Nanobody mutations against a Desulfobacterales cytoplasmic protein

A lone cysteine, on a strand beside a helical surface, marked the binding site on this cytoplasmic protein from Desulfobacterales. The structures and binding effects described here were computed, and would need confirming by experiment.

Target sequence: MTANNDQDDIVIIPHNKLKPETLQALIEDFVGREGSDYGKVKFSFEEKMQQVRRKLRSGRAMITFDQKSQTCNIVSENDPRVKAALNPGK

Starting nanobody: QVQLVESGGGLVQPGRSLRLSCAASGYNLLLFRVAWYRQAPGKQRELVASIILSEITNYADSVKGRFTISRDNGKNTVYLQMNSLKPEDTAVYYCNVGKNDYWGQGTQVTVSS

Numbering runs sequentially along each chain, without an antibody scheme. The binder's CDR1 made backbone hydrogen bonds to the target's Cys72 and Gln70 and leaned on the helix bearing Ala25, Leu26 and Asp29. CDR2 covered the target's Ile13, Leu18, Thr22 and Phe65, while CDR3 reached Ser69 and Gln70. Each round mutated the incumbent, the best design so far, and mutated positions always belong to the binder.

1. Engineered into the starting design, Val34 to Gln, Ser54 to Gly and Asp101 to Glu left predicted binding about the same. Positions 34 and 101 made no lasting contact before or after. Gly54 gave up serine's hydrogen bond to the target's Thr22, and the binder's Asn28 and Lys99 also lost hydrogen bonds, apparently at little net cost. The incumbent stayed.

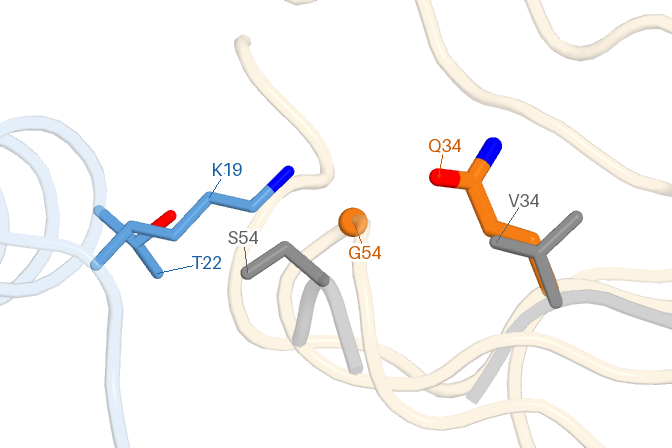
Ser54 to Gly and Val34 to Gln with target Lys19 and Thr22, old side chains in gray, new ones in orange and target residues in blue. The close-ups each come from a single predicted structure, whose polar contacts are dashed; the discussion ignores those that don't recur across predictions.

2. For Leu30 to Met with Leu53 to Pro, the prediction was much weaker binding. Leu30 had rested on the target's Ala25 and Leu26, and Leu53 on Ile13, Leu18 and Cys72. The variant could not be placed reliably and was dropped. Proline may have distorted CDR2, though methionine's part was not separable.

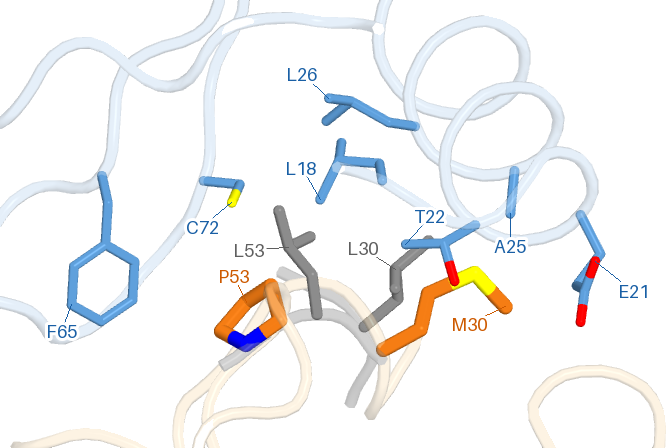
Leu53 to Pro and Leu30 to Met near target Leu18, Ala25, Leu26 and Cys72.

3. Changing Leu30 to Ile, Leu31 to Trp and Arg33 to Ser seemed to help predicted binding. Ile30 and Ser33 kept their predecessors' contacts. In CDR1, where Leu31 had packed only against the target's Asp29, the tryptophan spread over Leu26, Phe30, Cys72, Asn73 and Ile74, hydrogen-bonded to Asp29 and kept the backbone bond to Cys72. An indole bridging helix and strand was the likeliest source of the gain, although the mutations came together. This became the incumbent.

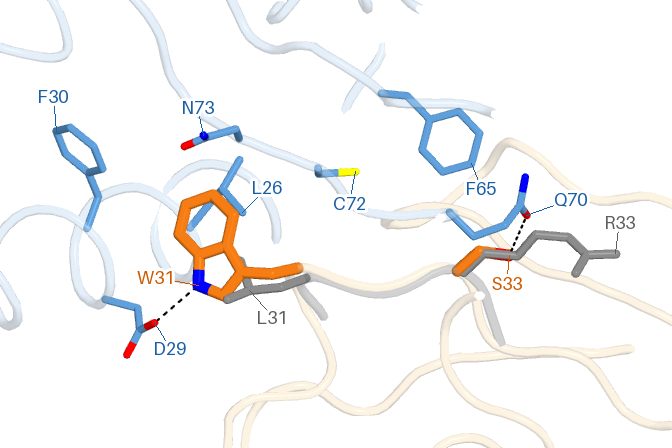
Leu31 to Trp and Arg33 to Ser with target Leu26, Asp29, Phe30, Phe65, Gln70 and Cys72.

4. For Ile56 to Phe with Gly98 to Ser, binding was expected to rise. In CDR2, Ile56 had only grazed the target's Ile13, whereas the phenyl ring lay against both Ile13 and Leu18. In CDR3, Ser98 turned a glancing contact into packing on the target's Gln70 and a hydrogen bond to its backbone, while the binder's Lys99 lost its backbone bond to Ser69. Either mutation could have helped, and both were carried forward.

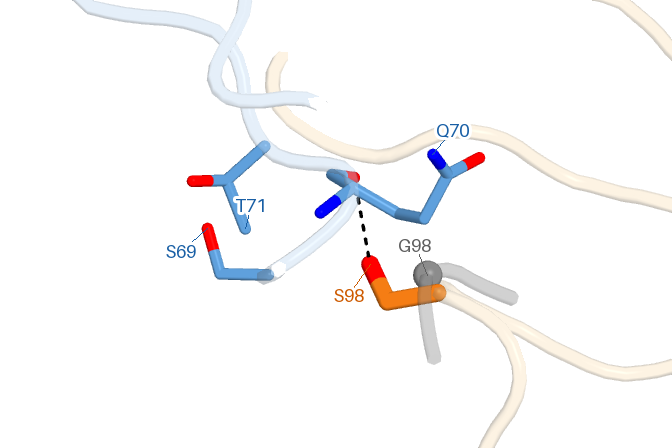
Gly98 to Ser beside target Ser69, Gln70 and Thr71.

5. With Ile30 to Leu, Trp31 to Leu and Phe32 to Tyr, the binder ranked far below the incumbent in predicted binding. No dependable complex emerged. Removing the indole, which by now also touched the target's Arg33, probably hurt. Yet the starting design had docked with both leucines, so the new hydroxyl at position 32, where phenylalanine had met the target's Thr71, was also suspect.

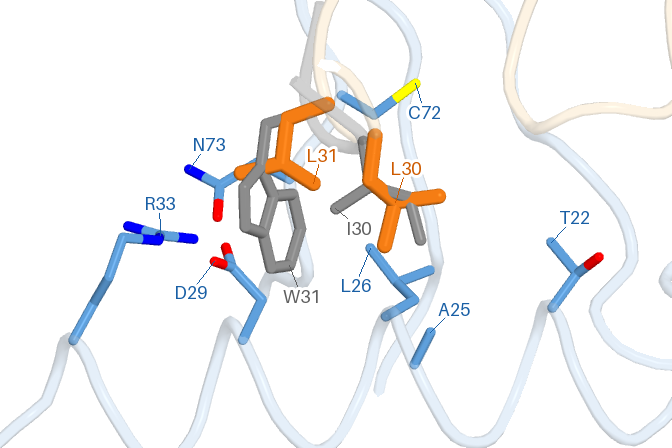
Trp31 to Leu and Ile30 to Leu with target Ala25, Leu26, Asp29 and Cys72.

6. Introduced into the incumbent, Leu53 to Ile and Phe56 to Met loosened predicted binding. Ile53 reached the same target residues as leucine, but Met56 lost its hold on Ile13 and Leu18, and the binder's Glu55 let go of the target's Thr22. A flexible methionine appeared a poor substitute for a flat ring on this hydrophobic patch.

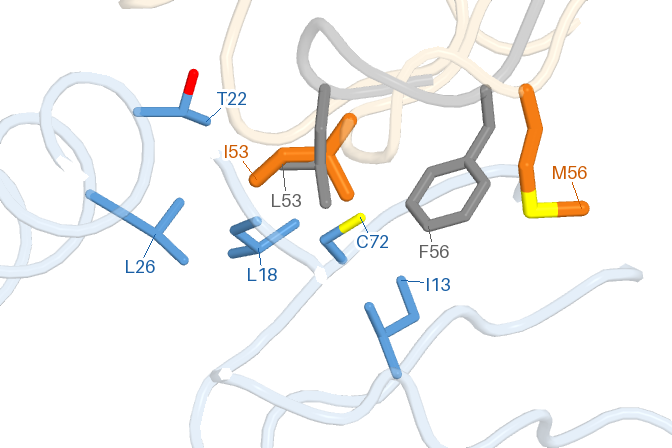
Leu53 to Ile and Phe56 to Met with target Ile13, Leu18, Thr22, Leu26 and Cys72.

7. For Ile30 to Leu with Ser33 to Leu, the prediction was essentially no change. Leu30 sat on the target's Ala25 and Leu26 as before. Leu33 kept the packing on Phe65 and Gln70 and the backbone bond to Gln70, losing serine's additional hydrogen bond, while the binder's Ser54 gained one to the target's Thr22. Both positions seemed to tolerate leucine, but the incumbent stood.

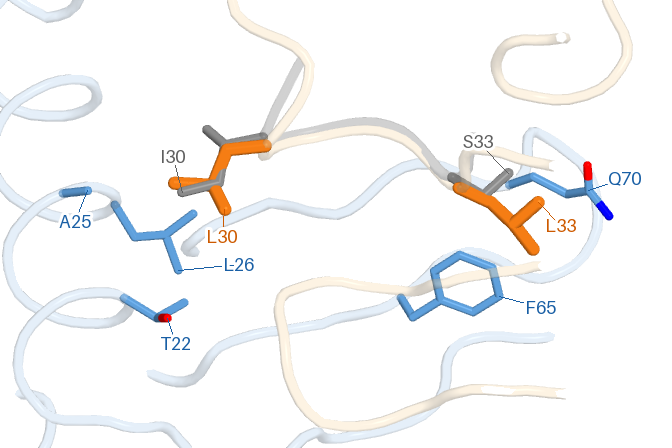
Ser33 to Leu and Ile30 to Leu with target Ala25, Leu26, Phe65 and Gln70.

8. Changing Ile52 to Leu and Ser98 to Ile seemed to hurt predicted binding badly. Ile52 had packed against the target's Phe65, and the variant found no convincing pose. Isoleucine at 98 lacked a hydroxyl to offer the backbone of the target's Gln70 and may have crowded it, though the altered branching at 52 could also have mattered.

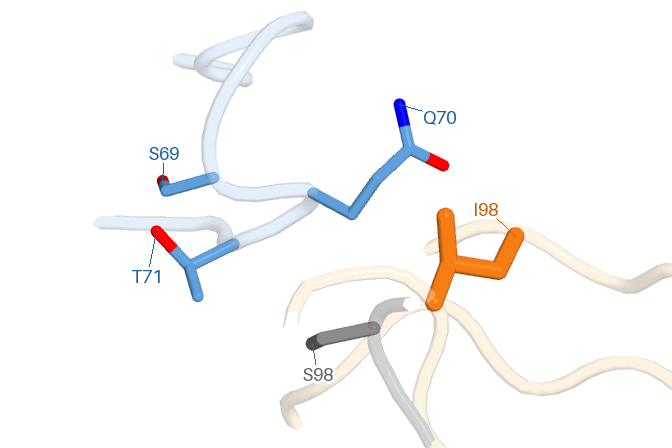
Ser98 to Ile, laid onto the earlier design's pose, beside target Ser69, Gln70 and Thr71.

9. For Ile30 to Leu with Trp31 to Met, binding was expected to fall sharply. Met31 kept the backbone bond to the target's Cys72 and some packing, but lost Phe30, Arg33, Asn73, Ile74 and the hydrogen bond to Asp29. Since Leu30 held its contacts and had been tolerated in round 7, the missing indole was the probable cause.

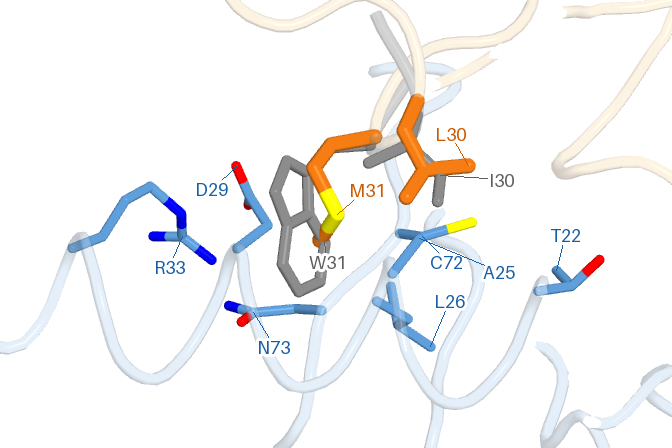
Trp31 to Met and Ile30 to Leu with target Leu26, Asp29, Arg33, Cys72 and Asn73.

10. With Leu53 to Val and Ser54 to Lys, the binder ranked far below the incumbent in predicted binding. Leu53 had nestled among the target's Ile13, Leu18, Thr22, Leu26 and Cys72, and the shorter valine reached only Leu18. Lys54 traded a faint contact with Thr22 for a salt bridge to the target's Glu21, which apparently could not repay the lost hydrophobic packing.

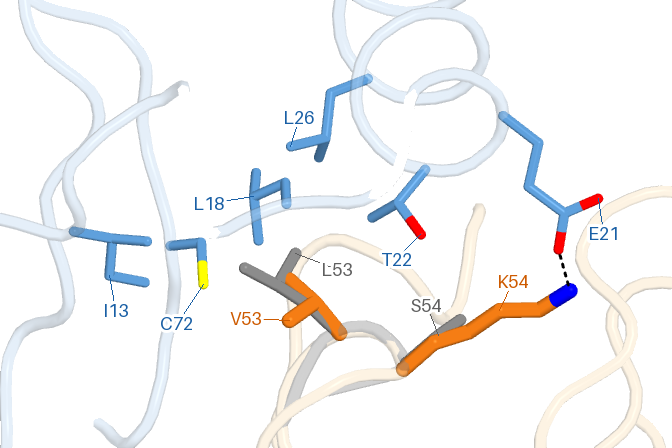
Leu53 to Val and Ser54 to Lys with target Ile13, Leu18, Glu21, Leu26 and Cys72.

11. Engineered into the incumbent, Ser33 to Glu and Phe56 to Leu greatly weakened predicted binding. Glu33 kept the backbone bond to the target's Gln70, but lost the additional hydrogen bond and put a carboxylate against Phe65. Leu56 touched the target's Ile13 but not Leu18, and the binder's Leu53 and Glu55 both left Thr22. The acid and the missing ring were both plausible causes.

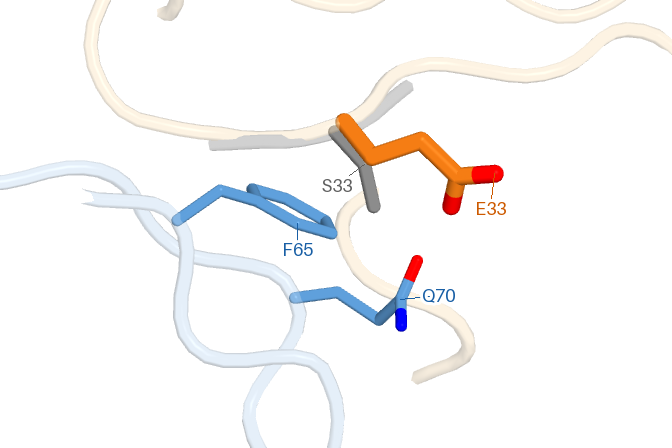
Ser33 to Glu beside target Phe65 and Gln70.

12. For Trp31 to Ser with Lys99 to Gln, the prediction was a steep drop in binding. The complex could not be modelled with confidence. Lys99 had touched only the target's Gln70, so the likelier cause was that serine left the broad tryptophan site empty.

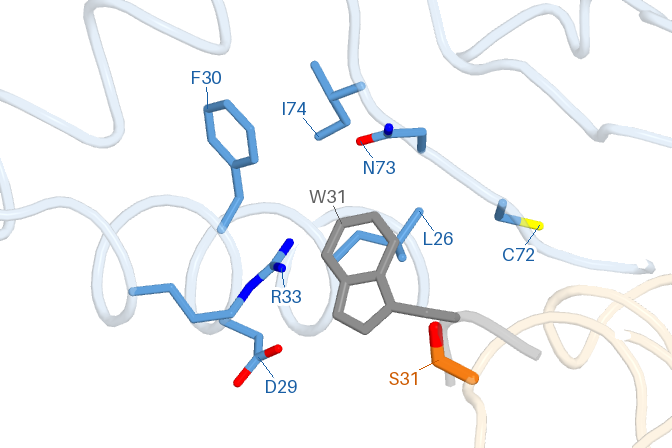
Trp31 to Ser, laid onto the earlier design's pose, with target Leu26, Asp29, Phe30, Cys72 and Ile74.

13. Changing Ile30 to Leu and Ser98 to Asp seemed to do severe harm to predicted binding. Leu30 again kept its contacts. Asp98 still touched the target's Gln70 but lost the hydrogen bond to its backbone, and the binder's Lys99 slipped off Gln70. This pointed to the aspartate, whose carboxylate, unlike a hydroxyl, would not normally donate a hydrogen bond.

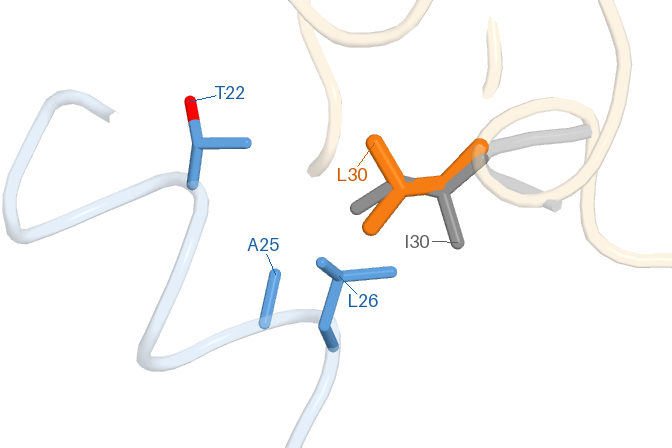
Ile30 to Leu with target Thr22, Ala25 and Leu26.

14. For Ile52 to Phe with Phe56 to Ile, binding was expected to fall a long way. No trustworthy pose was found. A ring at 52 may have crowded the target's Phe65, while Ile56 restored a side chain that had earlier made little contact with the target's Ile13.

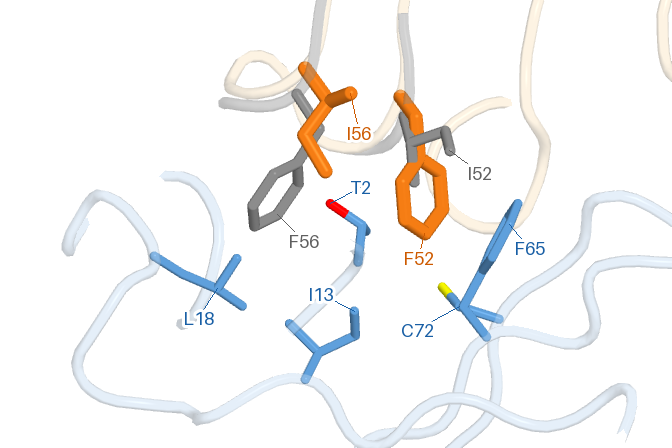
Ile52 to Phe and Phe56 to Ile with target Ile13, Leu18, Phe65 and Cys72.

15. With Phe32 to Leu, Ser33 to Asp and Ser98 to Asn, the binder ranked far below the incumbent in predicted binding. All the replaced residues had lain along the target's Gln70 and Thr71. The variant's placement was too uncertain to assign blame, though the result fitted the earlier trouble with an acid at 33 and larger side chains at 98.

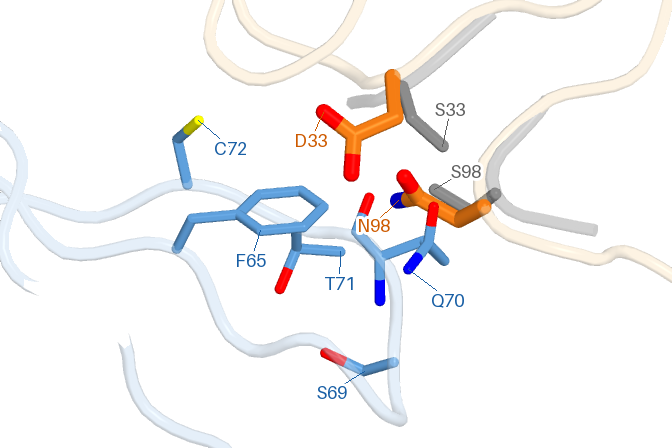
Ser33 to Asp and Ser98 to Asn, laid onto the earlier design's pose, with target Phe65, Gln70 and Thr71.

16. Introduced into the incumbent, Asn28 to Val, Phe32 to Ala and Ser33 to Leu loosened predicted binding. Val28 touched the target's Asp29 without asparagine's hydrogen bond, Ala32 only brushed Gln70 and Thr71, and the binder's Ser98 lost its bond to Gln70. Leu33 behaved as in round 7, so suspicion fell on positions 28 and 32.

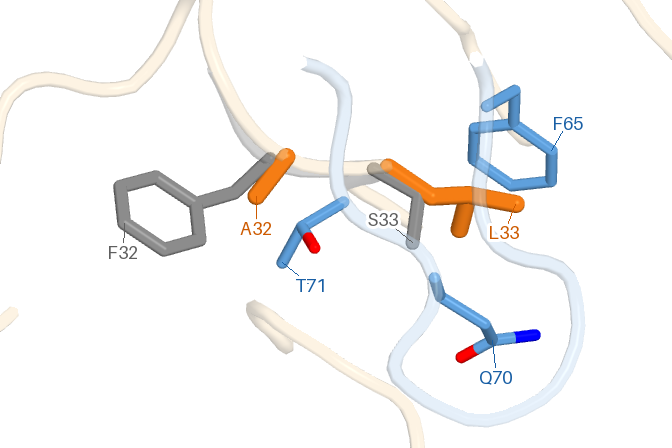
Ser33 to Leu and Phe32 to Ala with target Phe65, Gln70 and Thr71.

The best design overall came from round 4, and carried Ile30, Trp31, Ser33, Phe56 and Ser98 as its changes. Its interface was modelled with confidence, and it was predicted to bind far better than the start.

Final nanobody: QVQLVESGGGLVQPGRSLRLSCAASGYNLIWFSVAWYRQAPGKQRELVASIILSEFTNYADSVKGRFTISRDNGKNTVYLQMNSLKPEDTAVYYCNVSKNDYWGQGTQVTVSS

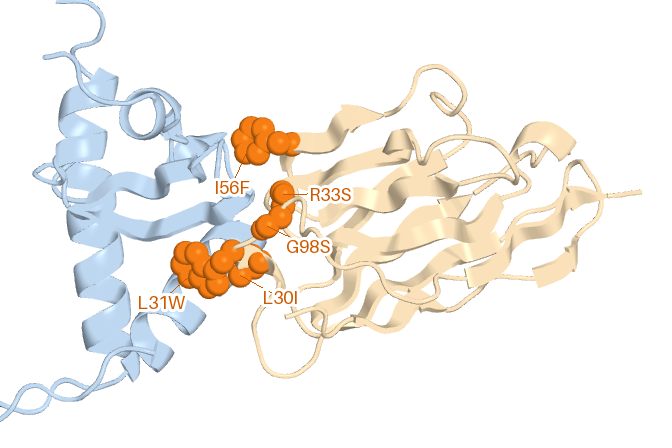
The whole final complex, with the target in pale blue, the binder in pale orange and side chains that differ from the start as orange spheres.

The predictions favored a binder that paired its CDR1 backbone with the target's Gln70 and Cys72 and covered the hydrophobic surface alongside. They called for tryptophan at binder position 31, spanning helix and strand and hydrogen-bonding to the target's Asp29. In CDR2 they favored a leucine-sized side chain at 53 and phenylalanine at 56, over the target's Ile13 and Leu18, and in CDR3 a small hydrogen-bond donor, serine, at 98 against Gln70. Binder position 30 accepted isoleucine or leucine, and 33 serine or leucine. Asn28, Phe32 and Ile52 seemed worth keeping, though none was tested alone. The predictions weighed against smaller side chains at 31, 53 and 56, acids at 33 or 98, bulk at 98, and trading hydrophobic packing for a peripheral salt bridge.